# Mutations at the interface of a minibinder with a DUF503 protein

An arginine, projecting from a helix beside a largely nonpolar sheet, marked the edge of the binding site on the DUF503 domain-containing protein of a Thermoleophilia bacterium. All structures and binding outcomes described here were computational predictions, not measurements.

Target sequence: MTRTRDQGFAGLLVVDLTLPGSQSLKDKRSPLRSIRQRLRDAGFSVAEVAHHDTWQRAQLAISVVARTAGDVDRLLDEAVRMCDRPDVDIVVRQHNVIGMDEL

Starting 74-residue minibinder: MPGFTEEEAEKEGKEQAENLAKHIRETFGPDISKEDVRKFILGLLNQLIEVVGFDSETAAIFRKEFKEVAKKVQ

Predicted structure:
Amino acid sequence: MTRTRDQGFAGLLVVDLTLPGSQSLKDKRSPLRSIRQRLRDAGFSVAEVAHHDTWQRAQLAISVVARTAGDVDRLLDEAVRMCDRPDVDIVVRQHNVIGMDEL
Amino acid sequence: MPGFTEEEAEKEGKEQAENLAKHIRETFGPDISKEDVRKFILGLLNQLIEVVGFDSETAAIFRKEFKEVAKKVQ
Repeated sequence: MTRTRDQGFAGLLVVDLTLPGSQSLKDKRSPLRSIRQRLRDAGFSVAEVAHHDTWQRAQLAISVVARTAGDVDRLLDEAVRMCDRPDVDIVVRQHNVIGMDEL
Repeated sequence: MPGFTEEEAEKEGKEQAENLAKHIRETFGPDISKEDVRKFILGLLNQLIEVVGFDSETAAIFRKEFKEVAKKVQ
């Protein structure tokens, strides 16, 4: 057993994005790339996990790790704000904070 | 879960795993053991699969990519 495992937390955020102005899969890629890059630069891990072939929708899974549950919660709230754009509607589906000892 | 090709799942799985491994090291520094990094990565994958509801083919691809990244953890 390591001491770090008992003191670490992970966050998992799943968001649905709707892009009502998108007219093609190509139109969808630019705002998604921008959102993914912002999240990556801020220290989040991001995957597109649903709706790849739907030009007006995407689902992102976003994860983060931190030393405290409070920091994870704050970081997940920040991640939601980083998805915020005038051309994108956001619905939070999951917001989970998980102790390392629970993994 | 429509929309995932095998190639897309491989790319997303690999990128997710690599970024997660990097962020775990950056957050916990040299104090976290290789074993704990691997456990954290694979444990988070299990949560991701459960929460998102990946079909079996997508889940298998993500597991493969995460296991490959976990094997390379220093």

The binder's first helix ran from target His52, past Arg36 and Arg40, to Val65 and Arg67. Its second helix lay over target Ala10, Leu12, Ile98 and Met100. Each design was made from, and compared with, the best binder so far, termed the parent. All mutations were in the binder.

## The polar rim and the adjoining sheet

Gly3Tyr/Glu12Met was predicted to be severely damaging. In the parent, binder Glu12 on the first helix formed a salt bridge with target Arg36 and a hydrogen bond to the backbone of target Glu48, while loop residue Gly3 only grazed target His52 and Asp53. Methionine could supply neither polar interaction, a plausible cause, but the mutant could not be placed reliably on the target and the two effects were not separated.

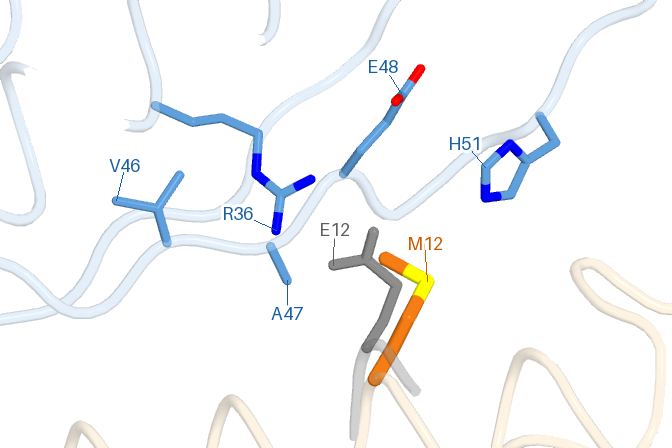
Glu12Met near target Arg36, Ala47 and Glu48, with the old side chain in gray, the new one in orange and target residues in blue. Only one of the repeated predictions is pictured each time, with dashes for its possible hydrogen bonds; a bond that most other predictions lack is treated as absent in the text.

Leu44Ala/Gln47Glu, on the second helix, was predicted to be tolerated, and the parent was kept. Shortening binder Leu44 left only marginal contact with target Ala10 and Leu103. Binder Glu47 still lay against target Ile98 and also reached Leu12, while binder Leu48 settled against target Ala61. This redistributed packing may have offset the loss.

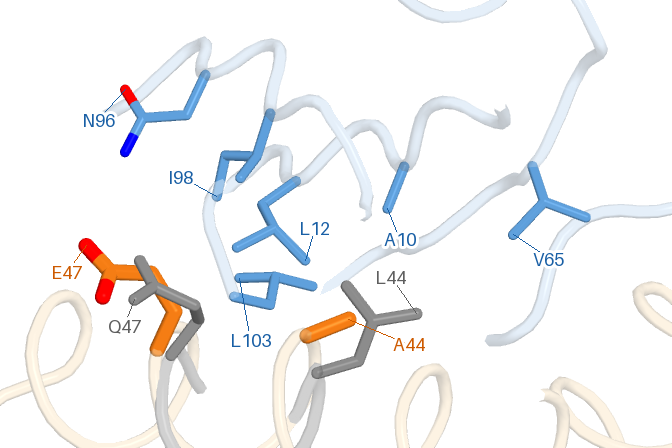
Leu44Ala/Gln47Glu beside target Ala10, Leu12, Ile98 and Leu103.

Asn19Asp/Asp36Asn was predicted to be advantageous, and this design became the parent. On the first helix, binder Asp19 preserved the contact with target Ser45 and added a salt bridge to Arg40. On the second, binder Asn36 hydrogen-bonded to target Asp6, whereas the original aspartate had scarcely met the target. Binder Asp31 also gained a salt bridge to target Arg67. Better charge complementarity was a likely explanation, although neither mutation was tested alone.

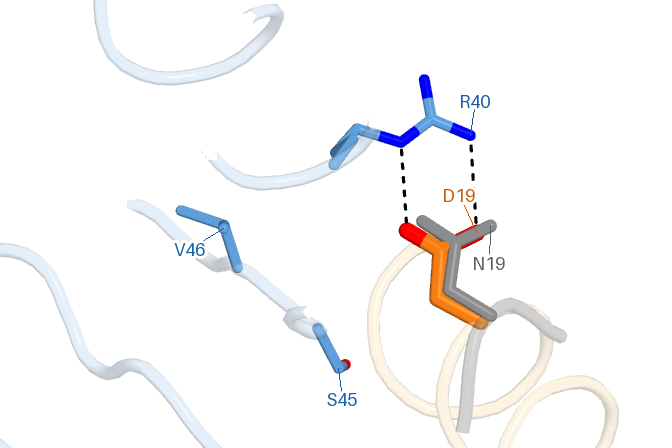
Asn19Asp with target Arg40, Ser45 and Val46.

Asn36His was predicted to be tolerated and was not carried forward. The histidine gave up the hydrogen bond to target Asp6 and only brushed Met100. That bond therefore seemed dispensable, suggesting that the preceding gain arose from the new salt bridges or from removing the charge of binder Asp36.

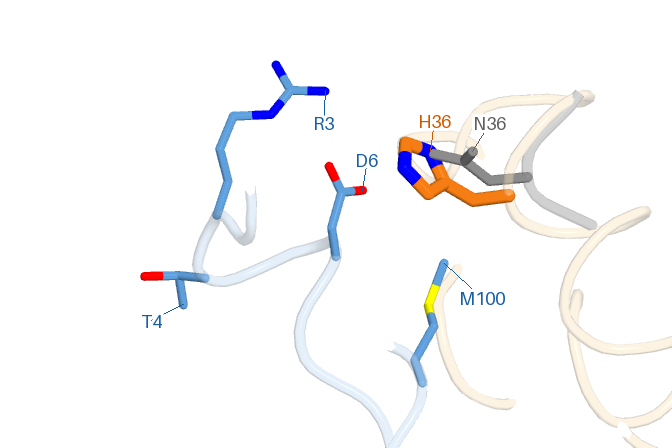
Asn36His near target Thr4, Asp6 and Met100.

For Glu12Arg/His23Leu, the predicted effect was strongly damaging. Binder Arg12 put a positive charge beside target Arg36, where there had been a salt bridge. Farther along the first helix, Leu23 still touched target Gly43 but lacked the histidine's hydrogen bond to its backbone and the contact with target Phe44. Both charge repulsion and lost polar contacts may have contributed.

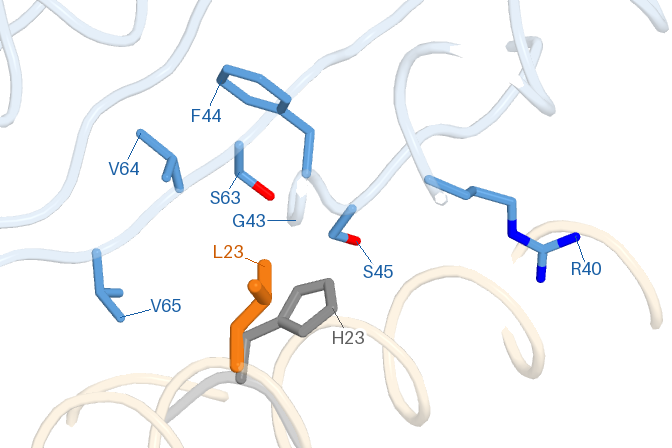
His23Leu beside target Gly43, Phe44 and Ser45.

## The sheet face and its bordering loops

Phe28His/Leu44Gln was predicted to be highly damaging. Binder Phe28, at the end of the first helix, had rested on target Gly8, Val65, Ala66 and Arg67, of which histidine retained only Arg67. Binder Gln44 exchanged packing against target Ala10 and Leu103 for hydrogen bonds to Ser63 and the Gly11 backbone. Because alanine had been accepted at position 44, the loss of leucine seemed a less likely cause than reduced aromatic packing or the burial of a polar amide.

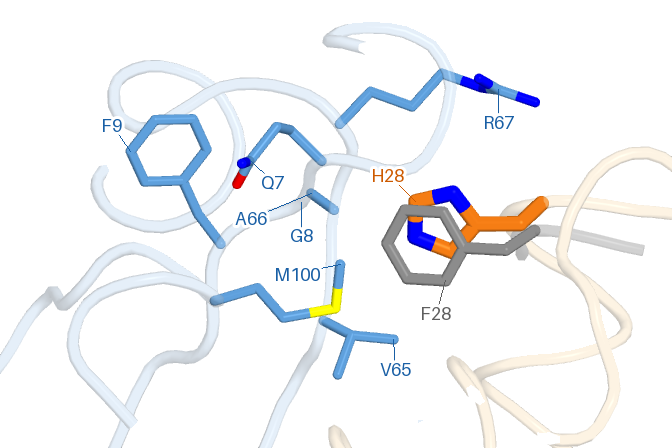
Phe28His among target Gly8, Val65, Ala66 and Arg67.

Glu8Asp was predicted to be tolerated, leaving the parent unchanged. Both acids, early in the binder's first helix, lay against target His52, so this contact apparently did not require the longer side chain.

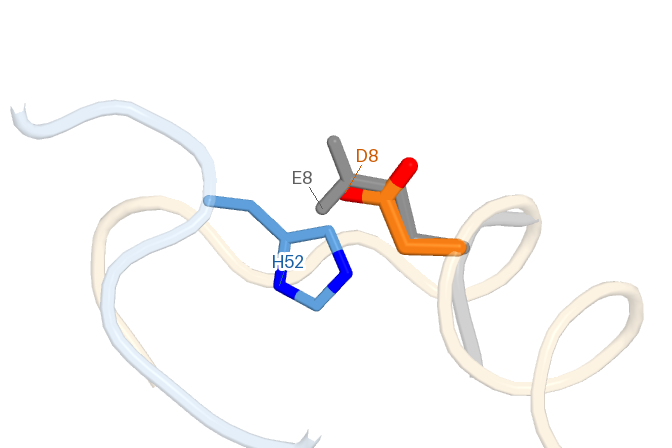
Glu8Asp next to target His52.

The pair Pro2Glu/Leu20Met was also tolerated in the prediction and was not adopted. Binder position 2, in the N-terminal loop, shifted its glancing contact from target Asp53 to Ala50 and His51. On the first helix, Met20 only skimmed target Ser45 and Ser63, much as leucine had. Neither position appeared to contribute much to the interface.

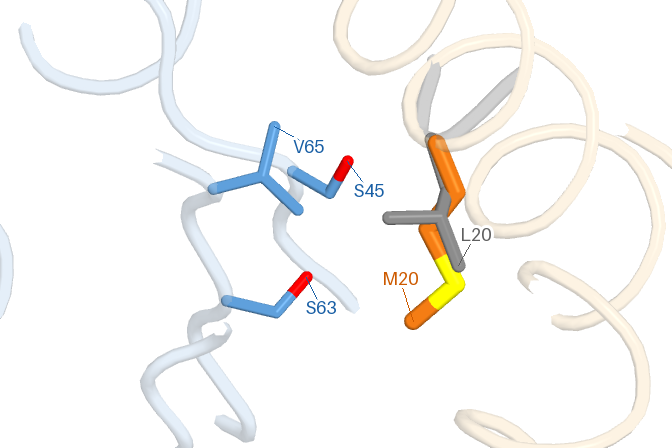
Leu20Met near target Ser45, Ser63 and Val65.

The single mutation Leu48Arg was predicted to be severely damaging. Binder Leu48, on the second helix, had made only light contact with target Leu12 and Ala61. Arginine pressed against Ala61 and hydrogen-bonded to target Ser63, but binder Glu12 lost its contact with target Ala47 and its bond to the Glu48 backbone, and binder Glu8 left target His52. Fitting a long, charged side chain over the nonpolar sheet probably disturbed the seating of the first helix.

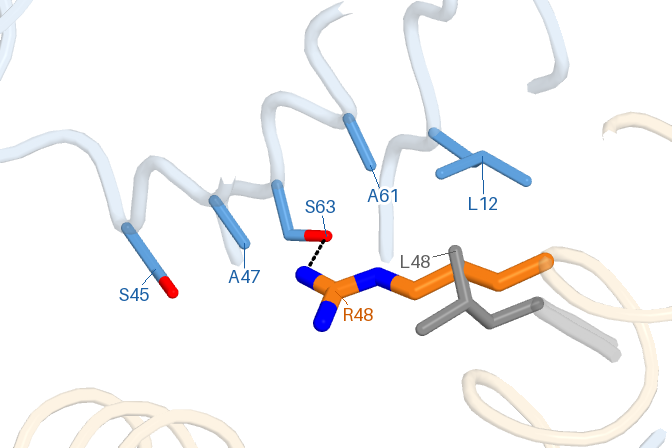
Leu48Arg with target Leu12, Ala61 and Ser63.

## The arginine contacts and the nonpolar flank

Glu12Asp/Phe40Leu was predicted to be tolerated, and the parent was retained. Binder Asp12 kept the salt bridge to target Arg36, though not the hydrogen bond to the Glu48 backbone. On the second helix, Leu40 touched only target Met100, where phenylalanine had also covered Ala10, Val65 and Leu103. The result suggested that charge mattered more than reach at position 12, and that the ring at position 40 was not essential.

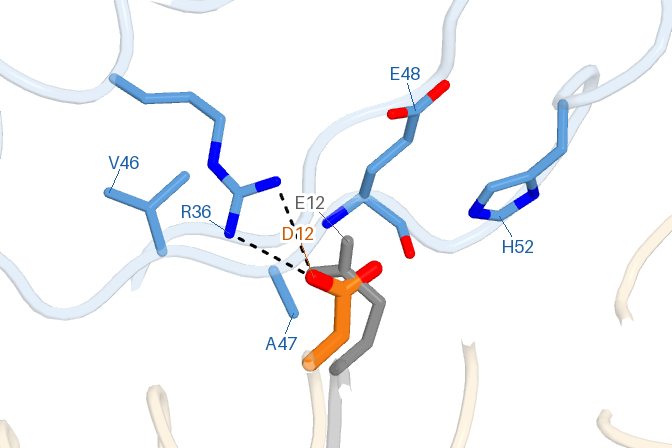
Glu12Asp beside target Arg36, Ala47 and Glu48.

Asp31His, in the loop following the binder's first helix, was predicted to be tolerated but was not kept. The salt bridge to target Arg67 disappeared, and histidine found no lasting partner. This peripheral ion pair apparently added little, as is common when water competes for both charges.

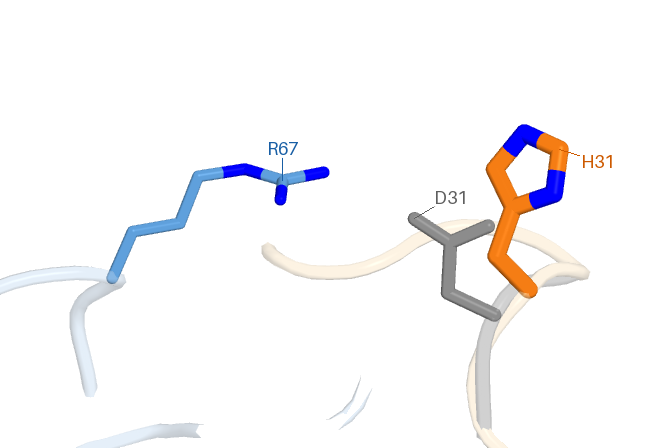
Asp31His near target Arg67.

His23Asn was predicted to be advantageous and was incorporated into the parent. Asparagine maintained the hydrogen bond to the backbone of target Gly43 while dropping the contact with Phe44. Binder Gln16 also lost a backbone hydrogen bond to target Ser45. A compact amide may have suited this target loop better than a ring, but the contacts alone did not explain the gain.

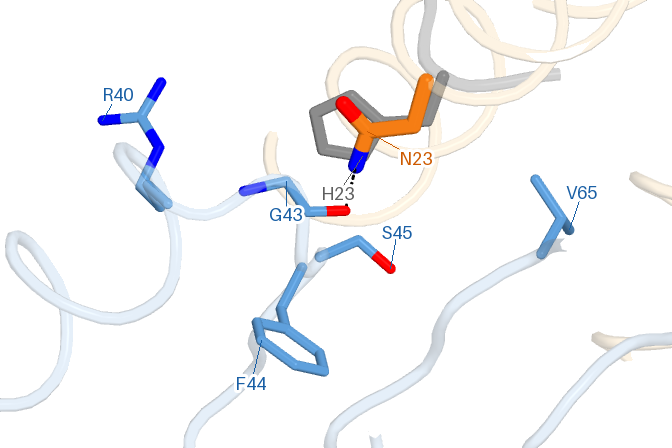
His23Asn beside target Gly43, Phe44 and Ser45.

Together, Asp19Lys/Phe40Leu were predicted to be strongly damaging. Binder Lys19 stayed against target Ser45 but could not pair with Arg40, and Leu40 again retained only target Met100. Binder Asn23 also lost its packing against target Gly43. Since Phe40Leu had been tolerated in another combination, the charge reversal near the arginine was the more likely cause.

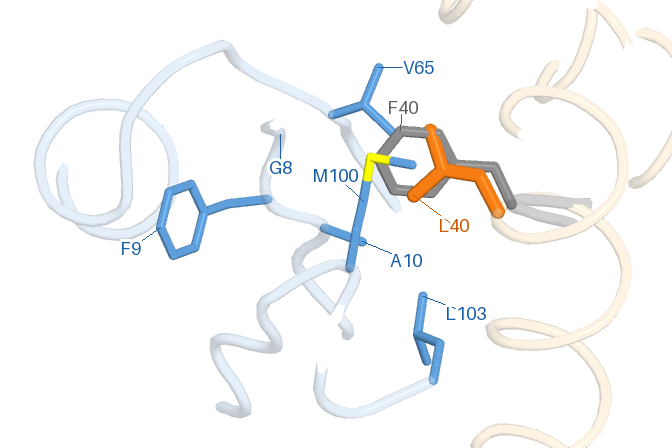
Phe40Leu among target Phe9, Ala10, Val65, Met100 and Leu103.

## The strand beneath the first helix

Pro2Phe was predicted to be tolerated and did not replace the parent. Proline had made no persistent contact, whereas phenylalanine reached target Val49. Binder Phe4, Val52 and Phe54 already lay around that valine, which may have left little to gain from another ring.

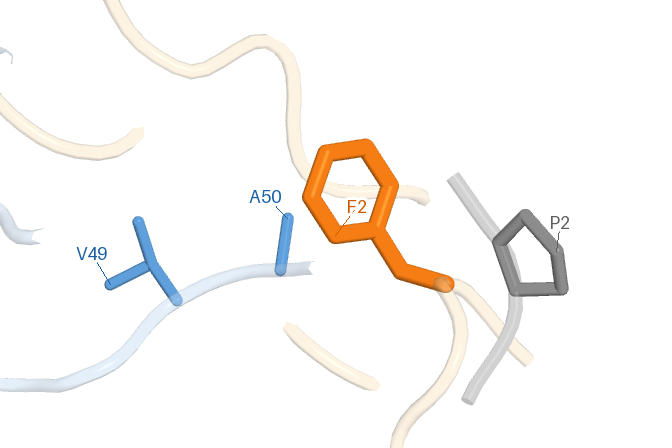
Pro2Phe near target Val49 and Ala50.

On its own, Glu12Leu was predicted to be damaging. The leucine remained against target Ala47 but lost both the Arg36 salt bridge and the hydrogen bond to the Glu48 backbone. The contacts of binder Gln16, one turn away, also rearranged. A preference for an acid at position 12 would account for this result, for the tolerated aspartate, and for the designs containing methionine or arginine there.

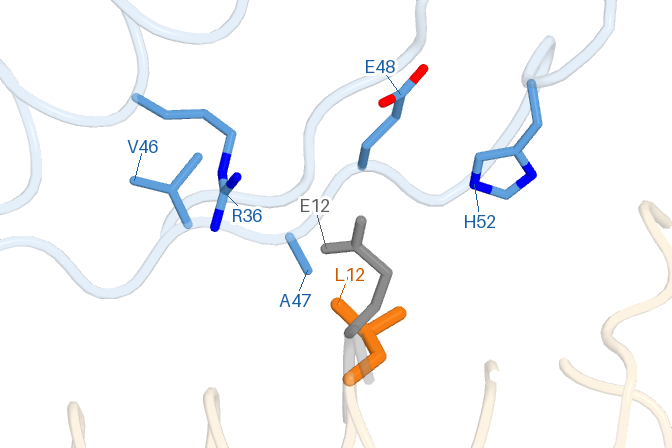
Glu12Leu with target Arg36, Ala47 and Glu48.

Glu8Gln was tolerated according to the prediction, and the parent stood. The neutral amide rested on target His52 as glutamate and aspartate had, implying that this contact did not depend on a negative charge.

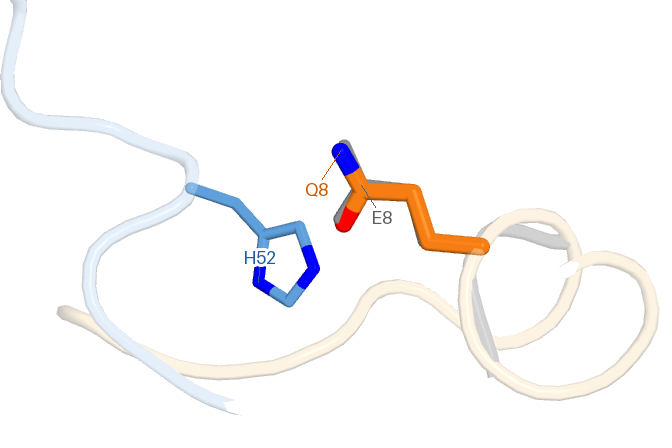
Glu8Gln next to target His52.

Gln16Met/Phe40Leu was predicted to be advantageous, and both mutations were kept. In the middle of the first helix, binder Gln16 had lain across target Ser45, Val46 and Ala47 and hydrogen-bonded to the Ala61 backbone. Methionine covered the same strand and replaced that bond with packing against Ala61. Binder Leu40 once more contacted only target Met100. A flexible, nonpolar side chain plausibly cost less to bury over these small residues than an amide, although Gln16Met was never tested alone.

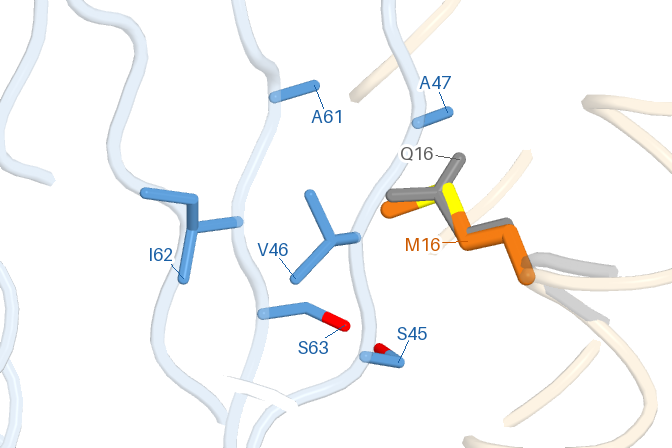
Gln16Met over target Ser45, Val46, Ala47 and Ala61.

## The interface as a whole

The best design overall carried Gln16Met/Asn19Asp/His23Asn/Asp36Asn/Phe40Leu. It was predicted to be far better than the starting binder, and its interface was modelled with confidence.

Final sequence: MPGFTEEEAEKEGKEMAEDLAKNIRETFGPDISKENVRKLILGLLNQLIEVVGFDSETAAIFRKEFKEVAKKVQ

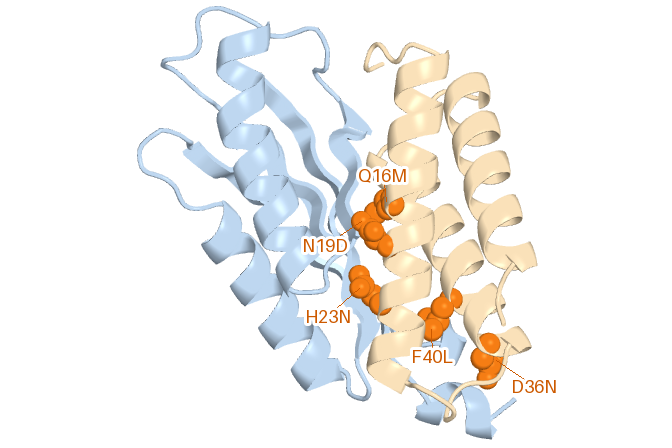
The final complex, with the target in pale blue, the binder in pale orange and side chains that differ from the start as orange spheres.

The predictions favored an acidic stripe on the binder's first helix, with Glu12, Glu15 and Asp19 facing target Arg36 and Arg40. Either acid served at position 12, while position 15 was never varied. Beside this stripe, the favored design placed nonpolar Met16 over target Ala47 and Ala61, a small hydrogen-bonding Asn23 at the target Gly43 backbone, and aromatic Phe28 against target Val65 and Ala66. On the second helix, nonpolar residues at positions 40, 44 and 48 suited the sheet and its flank, with smaller side chains accepted at 40 and 44.

Binder positions 2, 8 and 31 were permissive, and position 36 accepted asparagine or histidine. The predictions disfavored designs that removed the acid at 12, placed a positive charge at 12, 19 or 48, or made 28 and 44 polar together. New hydrogen bonds to the sheet did not rescue designs that brought polar groups onto its nonpolar face.